A site that mixes exposed hydrophobic side chains with acidic groups and open backbone poses a double problem: a binder must cover the nonpolar surface without stranding polar groups away from water. The target here, a DinB family protein from Bacteroidota, presented such a site where a loop ran beside the C-terminal end of a helix.

Target sequence: MACFLSLVTLAKTDPMNKEIQYIITTLQESLDGEPWYGRSMYSLLDEVDPSSVFVNPDETGHALIELLYHMIAWAQFIQSTLEEDPEKGIAYYEALDWRDIDPTIHTWKNGVMEIKATHKRIIELLKSKNDDFLATPVSKRKYNVGYMLHGLIQHNIYHLGQIAYVKKLLE

Starting minibinder, 65 residues: MKSRYELAREAAFRAADAAGLGSRDAVQAVSATPRKDENGRRKISFEFVRKDNGKLFLTVEIYRQ

This is the structural model for those sequences.
């Protein structure tokens, strides 16, 4: 009886942090590895012609620079949430969402550096966390950290598909 | 091999030069819209504006073929 319960308890307290490690590995693969669906984010972003990024694809379509800075805003929201920054709640990032682009500030080179730095920091912050952290509620949101981090991966891939499409239109 | 965007820019720059607007940087592309011609052939319409006033200067059409 006691040995059986001890084995179950040890499995439940798995020190390998299985779910966090899966999230980190999946995120890293999608960013800079060889994801099953083809192109990593950084591989695709690095191939974009920086002079082409301000062209809107149609009346309602976003330019490449708008897509990139939209992705940055929400990745930075996630970083800020993980750092528990009290000055930068969701309203701060909502104000930056789909921001007016100033080509002298919002460049492709700067945006690519920024999104890479943001994801590097996110991964650093996750490496010190255990699986119990994923159940933590996100302040003023109706979801937990685990849902949010899977959402980051999904949001990145969703908009990377749009970036690939617009890039192809201009090729 | 030149992209459709690069081809459109070169045509717009030649037109800007012919119009006496000065350097190749006098105009910029602001939109790229997929369209079809009367025969159903696919093309991209690039709209160029003058940098100094934002007014439409030229539309360049590049076929996707």

All structures and outcomes were computed, with each effect judged from a predicted interface and none measured in the laboratory. Each round applied several substitutions to the best design so far, called the parent.

## Round 1

With R4F, R9T, V30Y and P34F, the variant came out behind in the prediction. In the parent, binder R4 hydrogen-bonded to the backbone of target K168, L169 and E171, binder V30 paired with the backbone of target N56, and binder P34 rested on target L169. The variant could not be placed reliably. Phenylalanine lacks arginine's hydrogen-bond donors, and the added rings may have crowded the site.

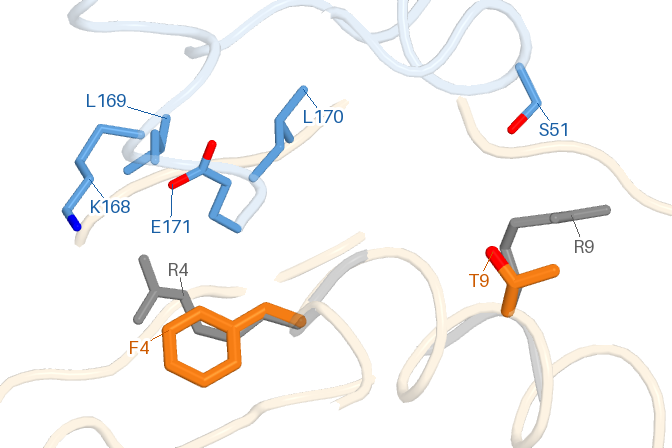
R4F and R9T overlaid on the parent's pose near target S51 and K168 to E171, with old side chains gray, new ones orange and target residues blue. In every panel, a dashed line is a polar contact in that particular model; the text follows the consensus of the predictions, so the two can differ.

## Round 2

Y5M, V30T and S31L weakened predicted binding. Binder Y5, in the first helix, had lain against target S51, S52, V55 and L170 and hydrogen-bonded to the S51 backbone, bridging both parts of the site. The new contacts were uncertain, but a flexible methionine would plausibly replace that ring and hydroxyl poorly. The starting design remained the parent.

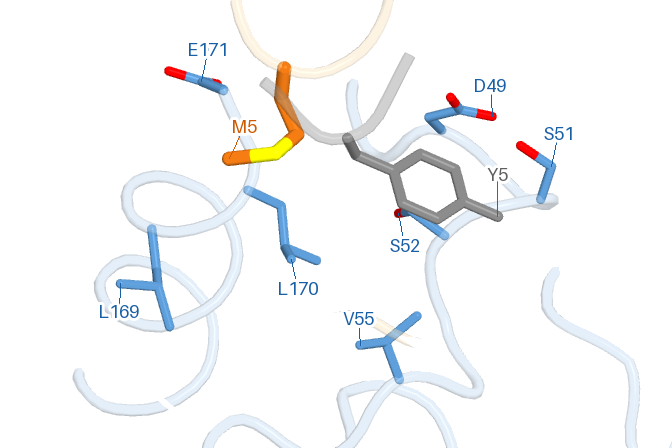
Y5M overlaid on the parent's pose, with target S51, S52, V55 and L170.

## Round 3

The combination of S31R, P34N and K36L, all in the binder's first strand, was predicted to be advantageous. Binder S31 had only grazed target V55 and N56, whereas R31 lay against target D58 and hydrogen-bonded to the backbone of D58 and E59. A long, cationic donor probably suited this acidic loop.

At binder position 34, packing against target L169 gave way to a backbone hydrogen bond to target D58. Binder A32 also gained backbone pairing with that aspartate, while binder L36 made no steady contact. All three substitutions were carried forward.

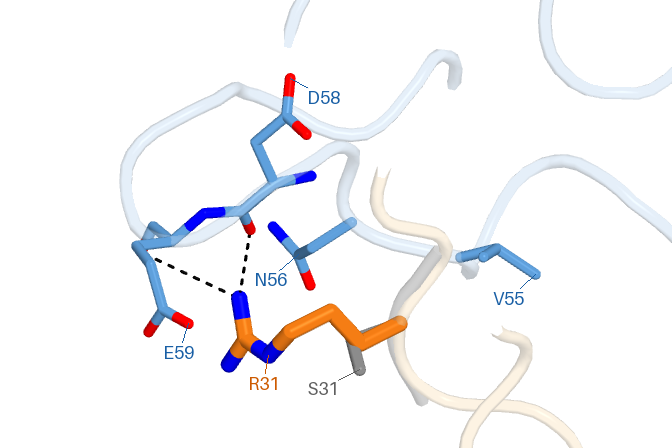
S31R beside target V55, N56, D58 and E59.

## Round 4

Y5I, A32E and F46V were predicted to be severely damaging. The parent's Y5 and F46 both touched target L170, and its A32 paired with the backbone of target N56 and D58. No dependable arrangement emerged for the variant. Smaller side chains may have uncovered the leucine, and the new glutamate may have been repelled by the acidic loop.

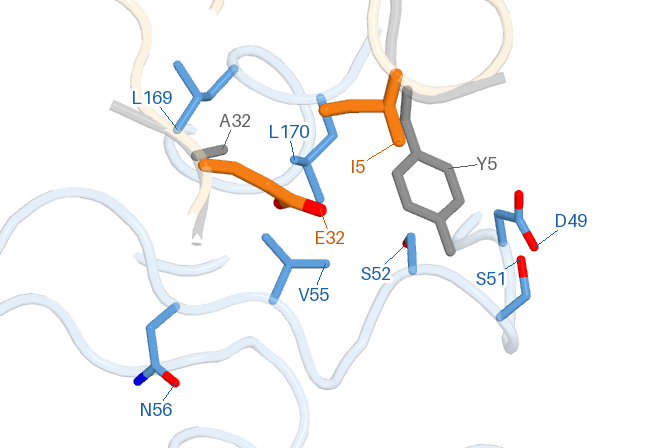
A32E and Y5I superimposed on the parent's pose near target S51, V55, N56 and L170.

## Round 5

Predicted binding was much weaker after S3V, Y5K, A29D and A32G. Binder S3 had contacted target E171, and binder A29 had brushed target V55. With the variant's position unresolved, the likely liabilities were a charged lysine on the nonpolar surface that binder Y5 had covered, and a flexible glycine in the strand that paired with the target loop.

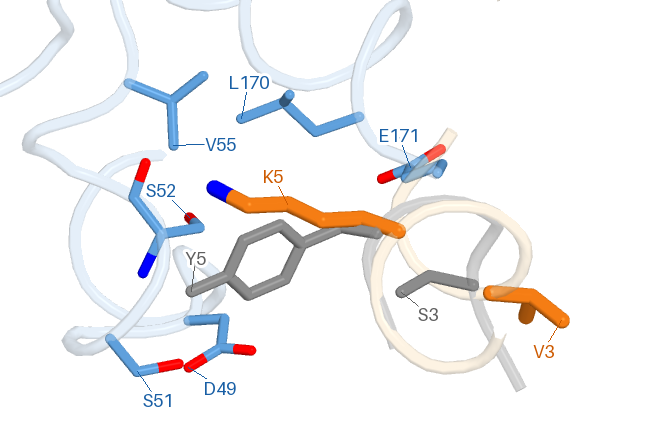
Y5K and S3V laid over the parent's pose, with target S51, V55, L170 and E171.

## Round 6

The variant carrying R4L, Q28N, R31S and T33K came out far behind in the prediction. It lacked the arginine side chains that had bonded to target backbone, at K168 and E171 for binder R4 and at D58 and E59 for binder R31. Losing both may explain why no credible complex was modelled, although the other substitutions could have contributed.

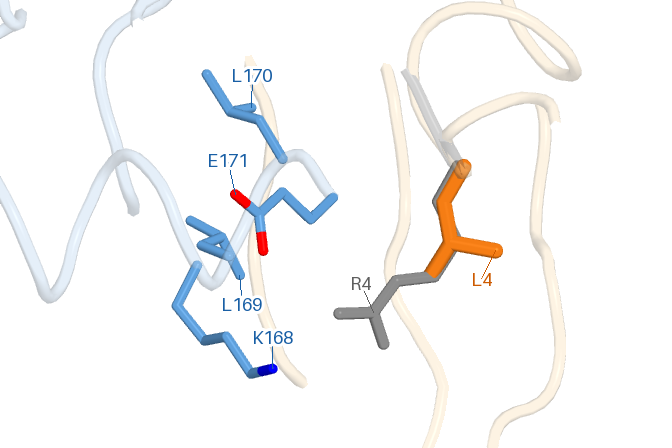
R4L overlaid on the parent's pose beside target K168 to E171.

## Round 7

E6L, V30L and N34F were predicted to be damaging. Binder E6 had sat near the like-charged target D49, but any relief from removing it did not rescue the set. Binder V30 and N34 had bonded through their backbones to target N56 and D58, respectively. Larger side chains might have disturbed that alignment, though the variant's placement was too uncertain to tell.

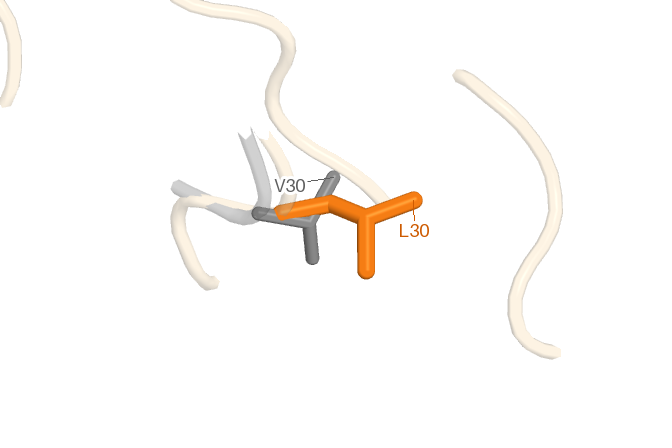
V30L, with no target residue close enough to be drawn.

## Round 8

R4V, I44V and I62V strengthened predicted binding. Binder V4 gave up arginine's hydrogen bonds and nestled against target L170 and E171. Binder V44 kept the contact with target L169, and binder V62 stayed out of the interface.

Meanwhile, the unchanged binder R64 gained hydrogen bonds to the backbone of target L169 and E171. The smaller side chains may have let it take over the polar role of binder R4. The three valines were retained in the new parent.

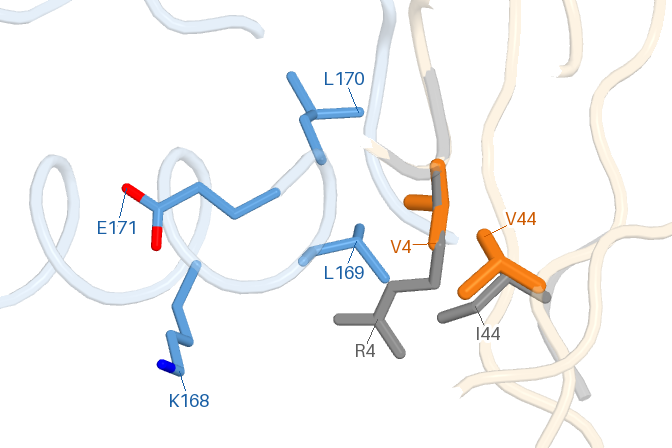
R4V and I44V with target K168, L169, L170 and E171.

## Round 9

V4R, Y5S, A32M and T33R left the design far behind in the prediction. In the parent, binder A32 touched target L169 and binder T33 lay against target D58. The variant's contacts could not be trusted. Serine was probably too short to span target S51, V55 and L170 as binder Y5 had, but its effect was not isolated.

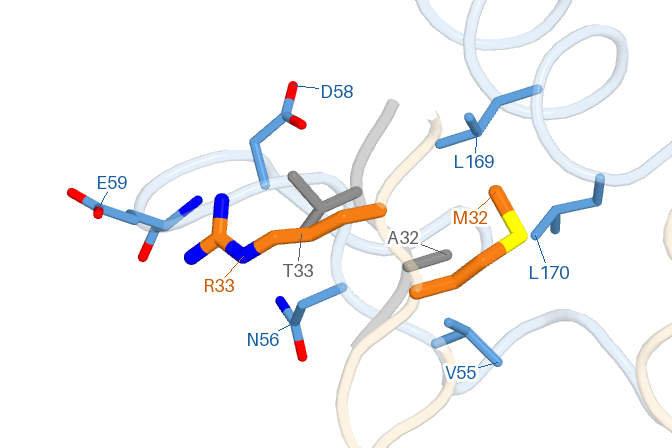
A32M and T33R superimposed on the parent's pose near target N56, D58 and L169.

## Round 10

V4Y, R31H and A32M made predicted binding much weaker. Locally, the contacts looked favorable: binder Y4 lay against target L170 and E171, and binder H31 bonded to the backbone of target D58. Binder M32 kept its backbone pairing while reaching target V55, P57, L169 and L170.

Elsewhere, however, binder V44 lost contact with target L169, and binder R64 lost its hydrogen bonds to the target's C-terminal backbone. The added bulk may have displaced interactions worth more than those it created.

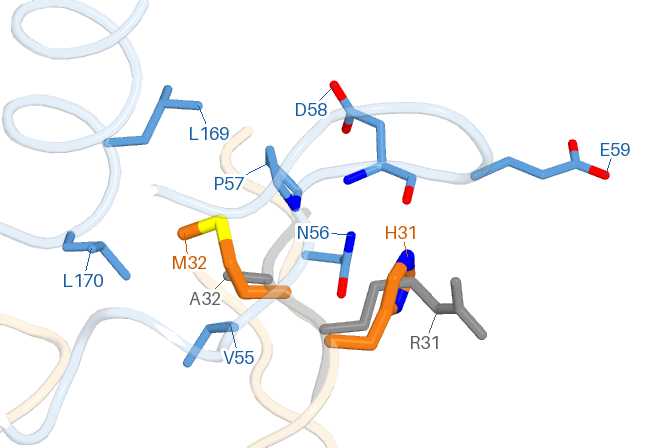
A32M and R31H with target V55 to E59, L169 and L170.

## Round 11

With L7R, A8S, T33Y and S45A, the design came out ahead in the prediction. The contacts did not explain why. Binder positions 7, 8 and 45 had no persistent target contact before or after, and binder Y33 only skimmed target D58, against which threonine had packed. All four substitutions passed into the parent.

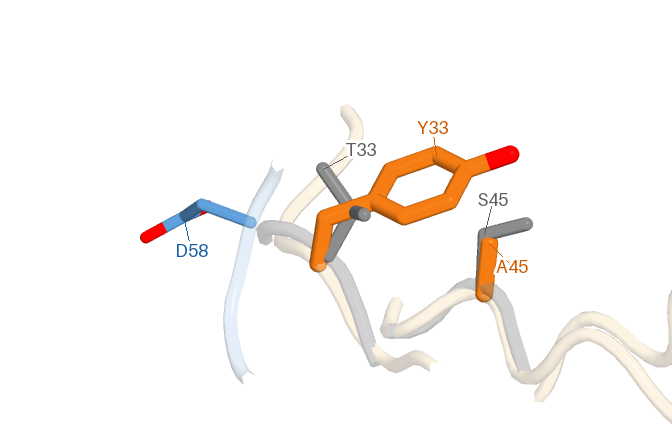
T33Y and S45A, shown with target D58.

## Round 12

V4R, R31S, Y33K and V62L were predicted to be strongly damaging. Binder V4 had fitted against target L170 and E171, and binder R31 had bonded to the backbone of target D58. The variant found no convincing position. Serine probably could not reach that backbone, and arginine at binder position 4 may have competed with binder R64.

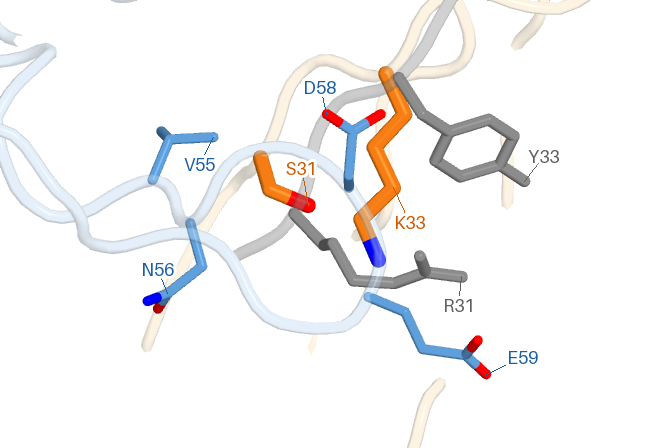
R31S and Y33K laid over the parent's pose beside target V55, N56, D58 and E59.

## Round 13

R31S, Y33T and N34P, which restored the starting residues at these positions, gave much weaker predicted binding. Binder P34 regained its packing against target L169, and binder T33 lightly touched target P57 and D58. Binder S31, however, merely grazed target V55 and N56, and arginine's hold on target D58 was gone. This supported a contribution from binder R31 without isolating it.

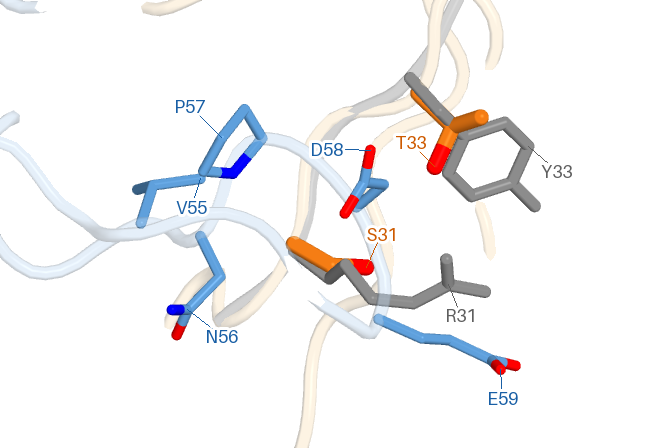
R31S and Y33T along target V55 to E59.

## Round 14

After R9L, A29L and Y33F, the variant came out far behind in the prediction. The replaced binder residues had made only glancing contacts, with target S51, V55 and D58 respectively, and no reliable complex was obtained. All three changes made the rim of the interface more hydrophobic, but such light contacts did not account for the size of the loss.

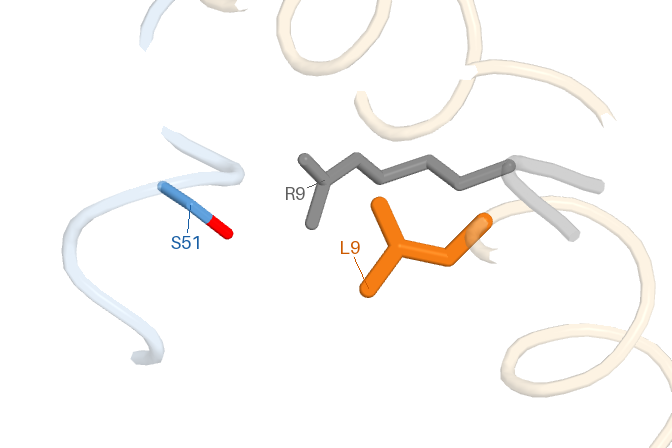
R9L overlaid on the parent's pose near target S51.

## Round 15

S3Y, V4E, Y5H and R31K sharply weakened predicted binding. The new geometry was uncertain. Glutamate at binder position 4 would have put a negative charge where valine had touched target L170 and the acidic E171. Histidine offered less nonpolar surface than binder Y5, and lysine kept the charge of binder R31 without the flat guanidinium group available to target D58.

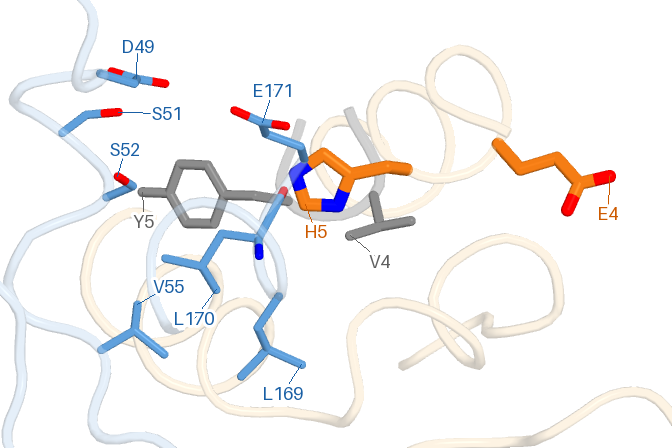
Y5H and V4E superimposed on the parent's pose, with target S51, V55, L170 and E171.

## Round 16

Together, Y5F, A29M, V30S and R31L were predicted to be highly damaging. Phenylalanine preserved the ring of binder Y5 but had no hydroxyl for the backbone of target S51. Leucine likewise could not reproduce the hydrogen bond from binder R31 to target D58. Either loss may have mattered, though the variant was not placed firmly enough to separate them from the other changes.

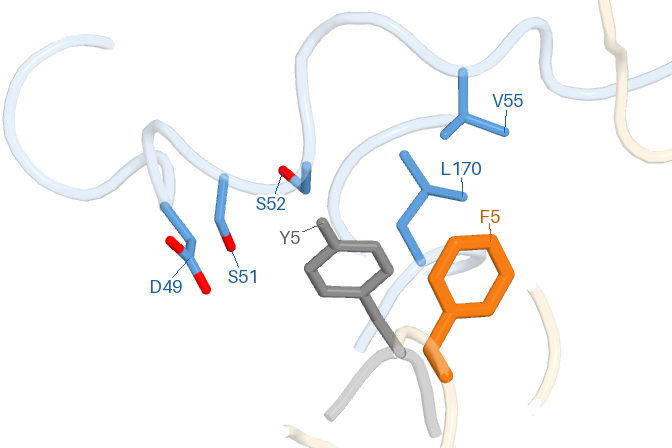
Y5F among target D49, S51, S52, V55 and L170.

## Round 17

S3G, Y5W, R9L and N34A put the variant far behind in the prediction. Binder S3 had rested on target E171, while binder R9 and N34 made only marginal contacts. The binding mode was unresolved. Tryptophan may have fitted poorly where tyrosine lay between target S51, V55 and L170, and glycine may have loosened the start of the binder's helix. The parent was kept.

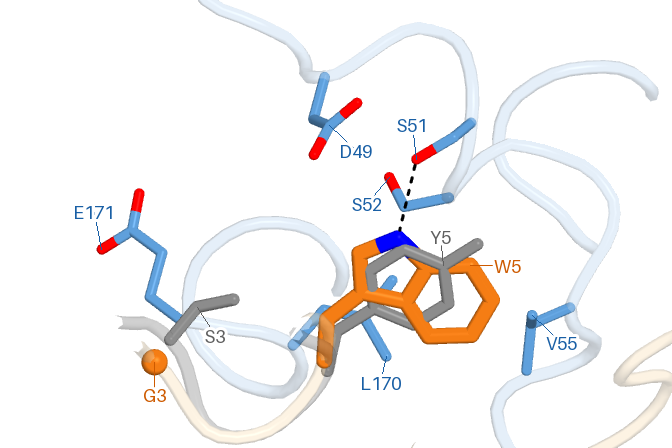
Y5W and S3G with target S51, V55, L170 and E171.

## The resulting design

The best design was that of round 11, which came out far ahead of the start in the prediction and had a confidently modelled interface. It carried S31R, P34N and K36L from round 3, R4V, I44V and I62V from round 8, and L7R, A8S, T33Y and S45A from round 11.

Final sequence: MKSVYERSREAAFRAADAAGLGSRDAVQAVRAYNRLDENGRRKVAFEFVRKDNGKLFLTVEVYRQ

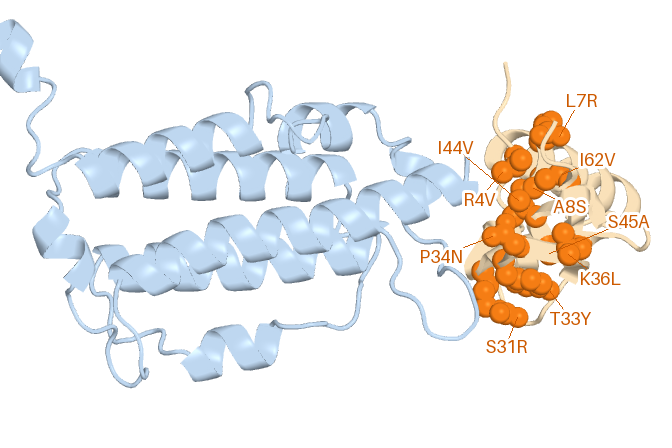
The whole final complex, with the target pale blue, the binder pale orange and side chains that differ from the start as orange spheres.

## What the predictions favored

Because substitutions always came in groups, preferences at single positions remained inferences. On the nonpolar surface, the predictions favored tyrosine at binder position 5, where it covered target V55 and L170 and bonded to the backbone of target S51. Every set that replaced it fell behind, even with another aromatic residue. Compact V4 and hydrophobic V44 and F46 on the binder completed the cover of target L169 and L170, with binder S3 against target E171.

For the exposed backbone, the predictions favored strand pairing and well-placed arginines. Binder V30 and a small A32 paired with the target loop at N56 and D58, binder R31 reached the backbone of target D58, and binder R64 served that of target L169 and E171.

The predictions disfavored sets that replaced binder R31, put glycine or a larger residue at binder position 32, or introduced acid or aromatic bulk at binder position 4. Extra contacts were no advantage when they came at the expense of those already made with the target's C-terminal end.